Designing a nanobody against a Propionivibrio ThiamineS protein

The target is a ThiamineS protein from Propionivibrio, or possibly one domain of it: MITVLFFGPVAERVGASRLVVDHHPGMCLQDVQARLKEQYPAAFELVSLVAVDGAQVRDMAVALADNSEVVFMSKFSGG

Its site combines largely hydrophobic strands with neighbouring loops and a helix. The starting nanobody, numbered sequentially rather than by an antibody scheme, is: QVQLQESGGGLVQAGGSLRLSCTVSGRLSSTAILGWFRQAAGKGREFVAAMVWQYGVTYHTDSVKGRFTISKDSAKNTMYLQMNSLKPEDTAVYYCAHLTSFRGSPSVSDVDNWGQGTQVTVSS

In silico complex, binder last:
């Protein structure tokens, strides 16, 4: 299971601060982002920082372990 | 449990500056958000500024943008609020706050723990 977290204006556009996504062997960060961007395109217009397990990542091909925590946020305040 | 202690409040003339400090004790989660709220006499607490602690991403209410800056010193487990160009309407008790989530702007209902508050008074 993957926990996905949002803050501030990104969370507002998603309508939640937290979602759960099923984990599959071989799943990478790009798989999660693509699926959620399809569902919440307006929220992902604001995303400029992505993190996995407390560390910012730039490589969207990074593999996700089961029970990973993924964060999508804007680096700047909305509003 | 997370505990918060504010300091740095006082009396200042309009146009002046003041820096508030919030010392944090206890263990912070990866989703910890530390922020400042304020309460003017006879009013509710309102959001001022916050930081997603792990990442240093900051949020400010519109009325303080460009005047107030939130920052941290991780080595001292201390958050700061630098308040410049102070106005009489900034007069309030300022509270340090800990939360783990918020949507849009932080609200009082998002806050898990409060500090004791520190008075800021801006004279005309």
């Amino acid at each position: 299971m993957i926990t996905v977290l949002f803050f501030g204006p990104v969370a507002e556009r998603v309508g939640a601060s937290r979602l759960v996504v099923d984990h599959h062997p071989g799943m990478c960060l790009q798989d999660v982002q693509a699926r959620l961007k399809e569902q919440y395109p307006a929220a992902f217009e604001l995303v400029s920082l992505v993190a996995v397990d407390g560390a910012q990542v730039r490589d969207m091909a990074v593999a996700l372990a089961d029970n990973s925590e993924v964060v999508f946020m804007s680096k700047f305040s909305g509003g | 449990q997370v505990q918060l202690q504010e300091s740095g409040g006082g009396l200042v003339q309009a146009g002046g500056s003041l820096r508030l400090s919030c010392t944090v004790s206890g263990r912070l989660s990866s989703t910890a958000i530390l922020g400042w709220f304020r309460q003017a006499a006879g009013k509710g607490r309102e959001f001022v500024a916050a930081m997603v602690w792990q990442y240093g991403v900051t949020y400010h209410t519109d009325s303080v943008k460009g005047r107030f800056t939130i920052s941290k010193d991780s080595a001292k487990n201390t958050m700061y609020l630098q308040m410049n160009s102070l106005k009489p309407e900034d007069t309030a008790v300022y509270y340090c706050a800990h939360l783990t989530s918020f949507r849009g702007s932080p609200s009082v209902s998002d806050v898990d723990n409060w500090g004791q508050g520190t008075q800021v008074t801006v004279s005309s």

All structures here are computed models, and all outcomes are predictions drawn from them rather than measurements.

Initially, CDR1 covers target L5 and F7 and hydrogen-bonds to target E69 through binder S30. In CDR2, Y55 lies across target L49, A51, G54 and M73. CDR3 hydrogen-bonds to the backbone of target G8 and G15. Each trial mutates the incumbent, the best design so far.

1. Problem: What do T58->I, T100->L, F102->M and G104->D do to the starting design? Solution: The modelled interface deteriorates sharply, so the start remains the incumbent. Binder F102 and G104 originally form backbone hydrogen bonds with target G8, while T58 and T100 only graze the target. The variant cannot be placed reliably, perhaps because replacing flexible glycine with aspartate distorts CDR3.

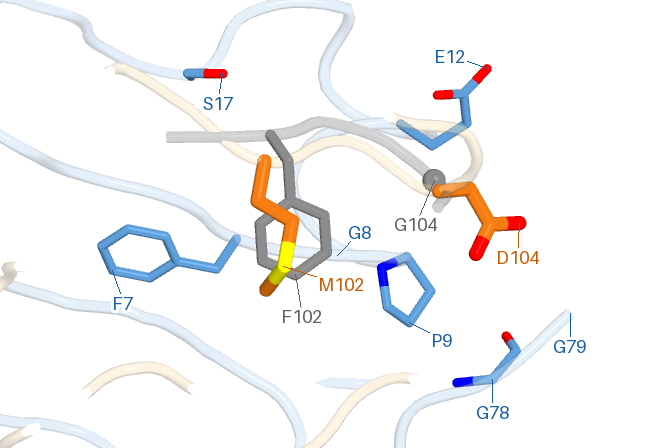
F102->M and G104->D near target F7, G8 and E12, with old side chains gray, new ones orange and target residues blue. In every panel, a dashed line is a polar contact in that particular model; the text goes by what most predictions agree on, which may be fewer bonds.

2. Problem: How do T31->N and R103->L fare? Solution: The modelled interface improves, and this variant becomes the incumbent. Binder N31 keeps target L5 but leaves F7. Binder L103 rests against target A11, G15 and A16 as arginine did, without its hydrogen bond to G15. The backbone bonds to target G8 also disappear. Leucine may suit this small, uncharged patch, but the contacts do not readily explain the gain.

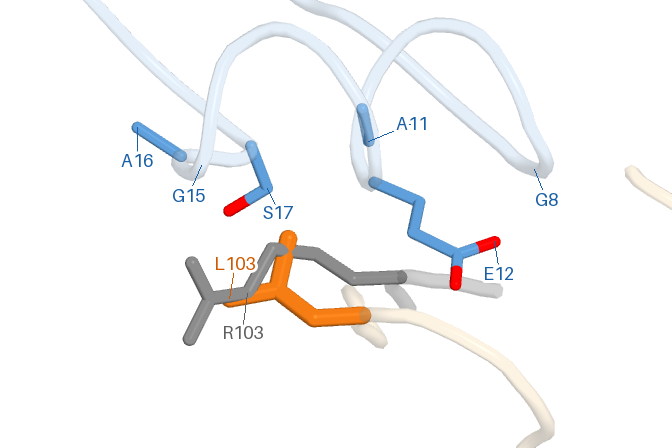
R103->L beside target A11, G15 and A16.

3. Problem: What follows from N31->S, I33->L, Y59->A and S101->P? Solution: The modelled interface deteriorates greatly, leaving no dependable arrangement. In the incumbent, binder N31 meets target L5, I33 meets target F7, and Y59 meets target G8 and G78. Removing the tyrosine ring, or constraining CDR3 with proline, could be responsible.

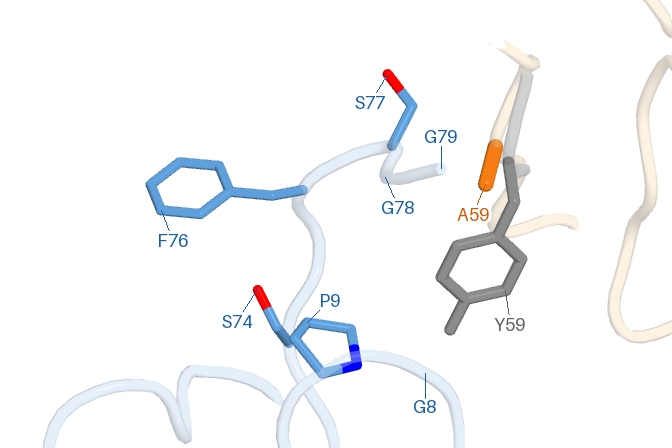
Y59->A, overlaid on the earlier pose, near target G8 and G78.

4. Problem: What about S30->K, I33->V, Y55->G and V57->P? Solution: The modelled interface deteriorates severely, and the binder's position is uncertain. The mutations replace the partner of target E69, shorten a side chain on target F7, strip the ring from the target's hydrophobic strands and put proline beside target M73 and K75. Lost nonpolar coverage is a plausible cause.

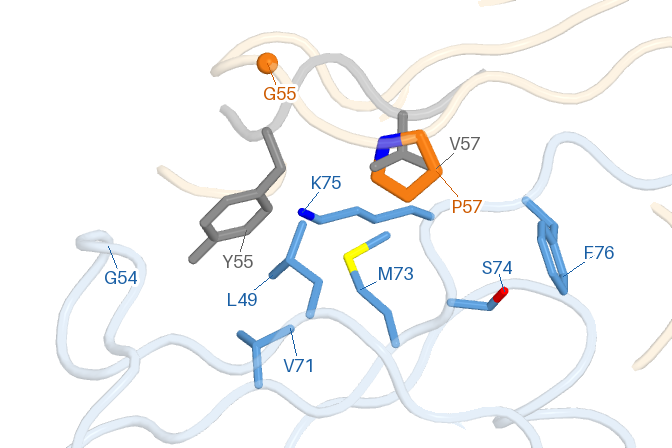
Y55->G and V57->P, overlaid on the earlier pose, near target L49, M73 and K75.

5. Problem: Do Y55->F, L103->Y, G104->K and S105->Q help or hurt? Solution: They bring a large deterioration, with no trustworthy model of the contacts. Phenylalanine keeps the ring that covered the target's strands, but three consecutive CDR3 residues grow, including S105, which hydrogen-bonded to the backbone of target G79. Crowding is possible.

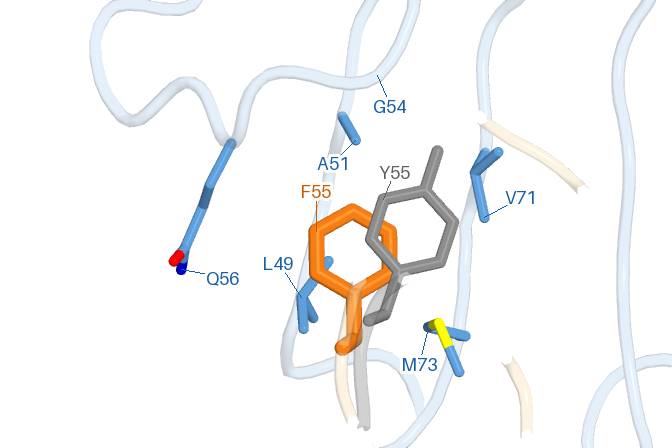
Y55->F near target L49, A51, V71 and M73.

6. Problem: What is the effect of N31->Y, T58->D, T100->S and F102->Y? Solution: The modelled interface deteriorates markedly. Binder Y31 reaches beyond target L5 to F7 and E69, Y102 stays on target G8, and D58 and S100 remain peripheral. However, binder S30 loses its hydrogen bond to target E69, suggesting that the bulky neighbour displaces a useful polar contact.

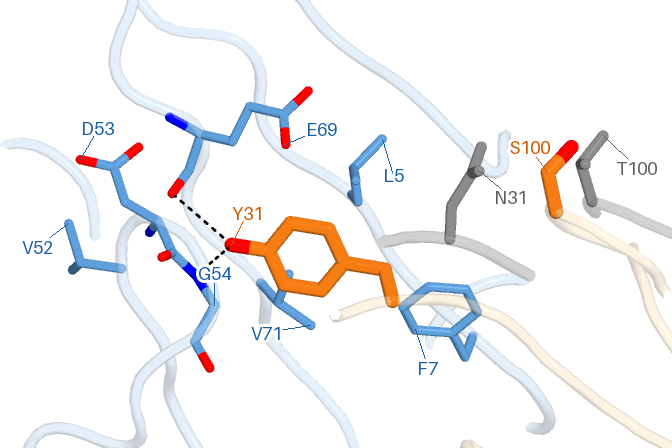
N31->Y and T100->S near target L5, F7 and E69.

7. Problem: How does the incumbent respond to V52->L, T100->R, L103->G and P106->Y? Solution: Its modelled interface deteriorates steeply, and no clear placement emerges. Binder V52 had touched target F7 and M73, and glycine cannot fill leucine's place against target A11, G15 and A16. Binder P106 had no consistent contact but may have shaped the loop.

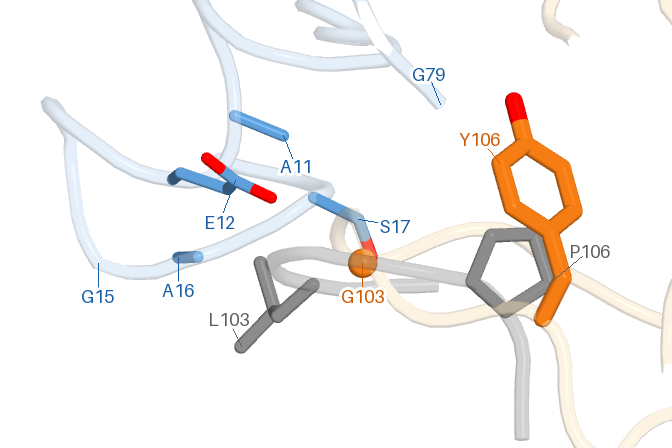
L103->G and P106->Y with target A11, G15, A16 and G79.

8. Problem: What happens with Y59->F and L103->A? Solution: The modelled interface deteriorates heavily. Binder residue 59 moves from target G8 and G78 to S77, while A103 trades the target's A11 patch for E12. The backbone bonds to target G8 return, yet binder V52 loses target M73 and binder Y55 loses target L49. Those bonds apparently cannot offset the lost packing.

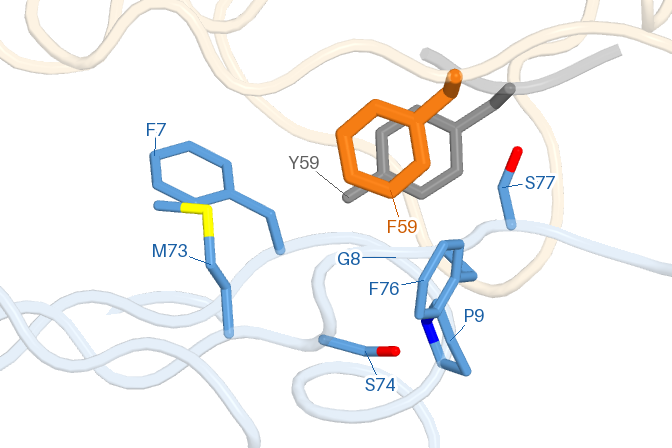
Y59->F near target G8, P9 and S77.

9. Problem: Where do T58->V, S101->F, L103->Q and G104->R lead? Solution: The modelled interface deteriorates badly, with no credible docking. Binder T58, S101 and G104 had only brushed the target. Added bulk in CDR3, or a polar glutamine facing target A11 and A16, may disturb the fit.

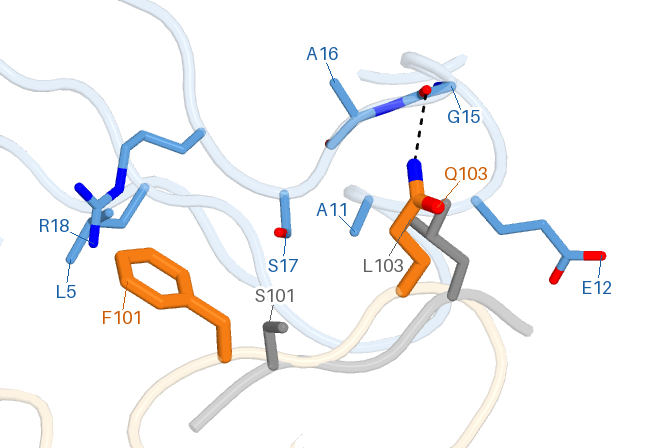
L103->Q and S101->F near target A11, A16 and S17.

10. Problem: How do Y55->I and Y59->L compare with the incumbent? Solution: The modelled interface deteriorates drastically, and the new contacts cannot be assigned. The tyrosines had covered the target's strands and its G8 and G78. Both replacements are hydrophobic, so ring shape, reach or a hydroxyl probably matters at one position or both.

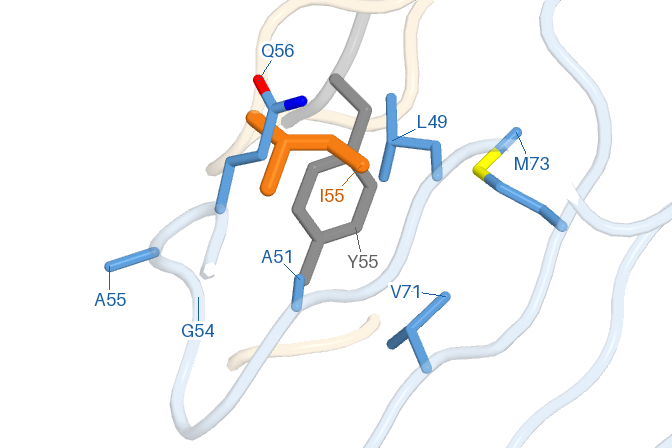
Y55->I among target L49, A51, V71 and M73.

11. Problem: What comes of N31->T, I33->V, V52->L and S101->N? Solution: A large deterioration of the modelled interface follows. Binder residue 31 switches from target L5 to F7, V33 and L52 keep their partners, and N101 settles against target S17. Binder F102 gains target F7, but Y55 loses target V71 and V57 loses target M73, hinting that CDR2 sits less snugly.

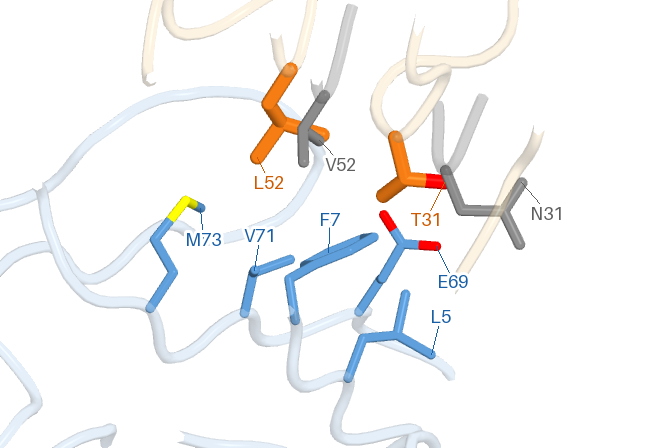
N31->T and V52->L near target L5, F7 and M73.

12. Problem: What do I33->V, L103->G, G104->V and S105->Y change? Solution: The modelled interface deteriorates sharply. Binder V33 still meets target F7, but G103 leaves the target's A11 patch, V104 only skims target G8 and E12, and Y105 lacks the bond to target G79. Binder V52 also loses target M73. CDR3 seems to lose much of its hold.

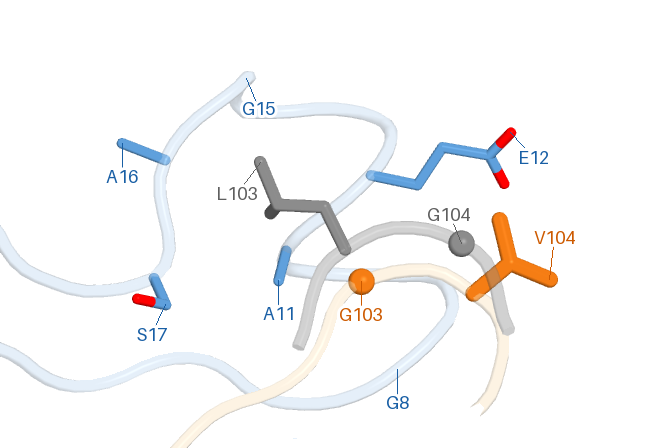
L103->G and G104->V near target G8, A11 and E12.

13. Problem: What results from N31->S, I33->T, Q54->I and S105->R? Solution: The modelled interface improves, and all four mutations pass into the new incumbent. Binder S31 moves from target L5 to F7, which T33 now hardly reaches. Binder I54 replaces a hydrogen bond to target G54 with packing. Binder R105 keeps the bond to target G79 and also lies against it. Meanwhile, binder F102 regains target F7, and G104 its backbone bond to target G8. Larger side chains may suit target G54 and G79, whose backbones are unshielded, though no single mutation can be credited.

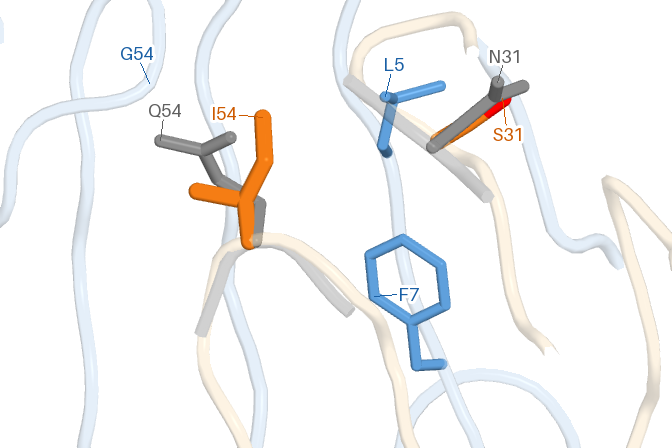
N31->S and Q54->I near target L5, F7 and G54.

14. Problem: How do Y55->H and L103->K perform? Solution: The modelled interface deteriorates, and the incumbent stays. Binder H55 retains only target L49 from tyrosine's broad footprint, whereas K103 keeps leucine's partners. Binder S31 loses target F7, although S101 gains target L5, F7 and a bond to S17. The smaller, more polar histidine probably covers the strands poorly.

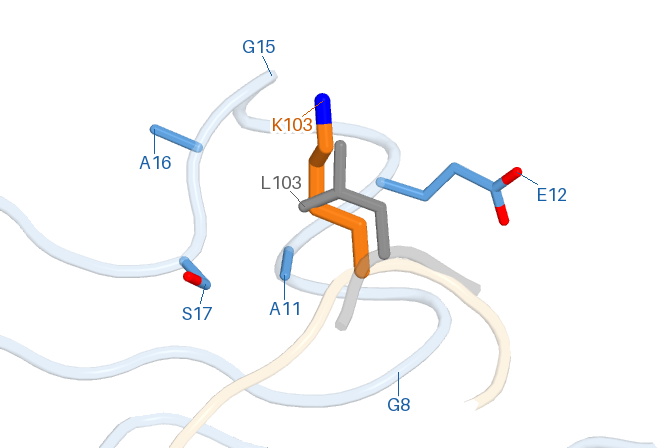
L103->K beside target A11, G15 and A16.

15. Problem: What do Y55->F, Y59->D, F102->Y and L103->F produce? Solution: The modelled interface deteriorates greatly, with no convincing binding position. Binder Y59 and F102 had both touched target G8, where a new charge or hydroxyl may be costly to bury. Phenylalanine could also be too bulky for the target's A11 patch.

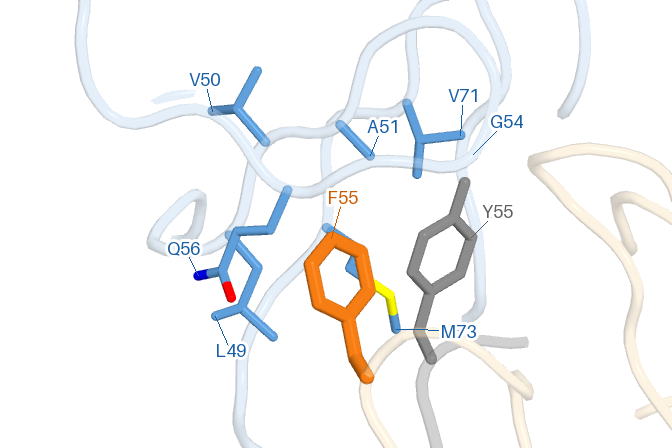
Y55->F near target L49, G54 and M73.

16. Problem: What is the outcome of S101->F and R105->Y? Solution: The modelled interface deteriorates severely. Binder F101 makes fuller contact with target S17, but Y105 lets go of target G79, and S31 loses target F7. As in trial 12, tyrosine appears unable to hold the target's tail.

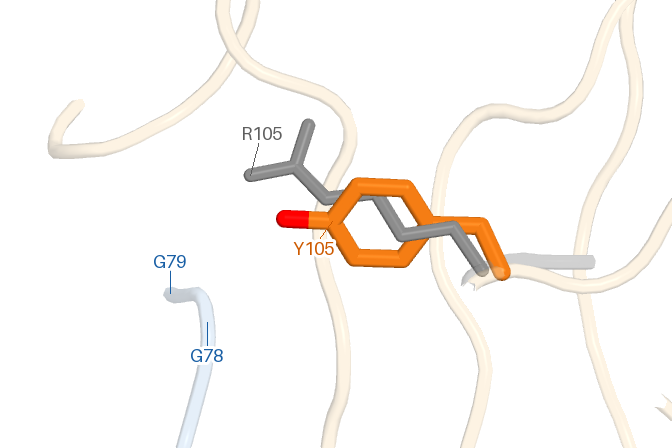
R105->Y near target G78 and G79.

The best design comes from trial 13. It carries T31->S, I33->T, Q54->I, R103->L and S105->R, and its interface, predicted with moderate confidence, improves greatly on the start: QVQLQESGGGLVQAGGSLRLSCTVSGRLSSSATLGWFRQAAGKGREFVAAMVWIYGVTYHTDSVKGRFTISKDSAKNTMYLQMNSLKPEDTAVYYCAHLTSFLGRPSVSDVDNWGQGTQVTVSS

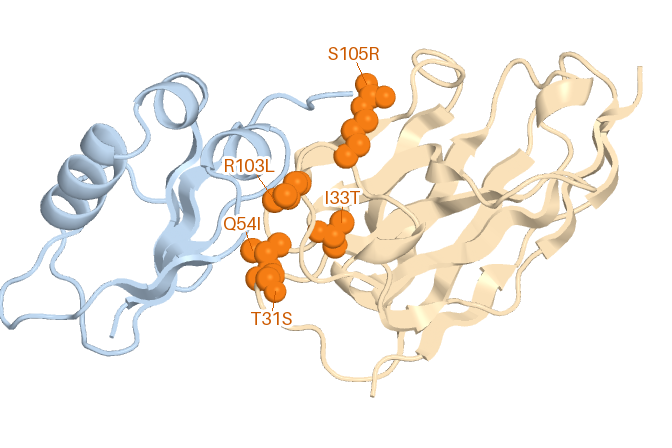
The final complex, with the target pale blue, the binder pale orange and side chains that differ from the start as orange spheres.

The predictions favor broad nonpolar coverage of the target's strands: tyrosine at binder 55 over target L49, A51, V71 and M73, supported by the aliphatic binder residues V52, I54 and V57. Around target F7 and G8, they favor a small S31, aromatic Y59 and F102, and glycine at 104 for a backbone hydrogen bond. At the edges, binder S30 bonds to target E69, L103 covers target A11, G15 and A16, and R105 holds target G79 alongside framework K65.

Because mutations always come in groups, these preferences are inferences. The predictions argue against combinations that replace binder Y55 or Y59, shrink L103, add a side chain at 104, or put tyrosine at 31 or 105.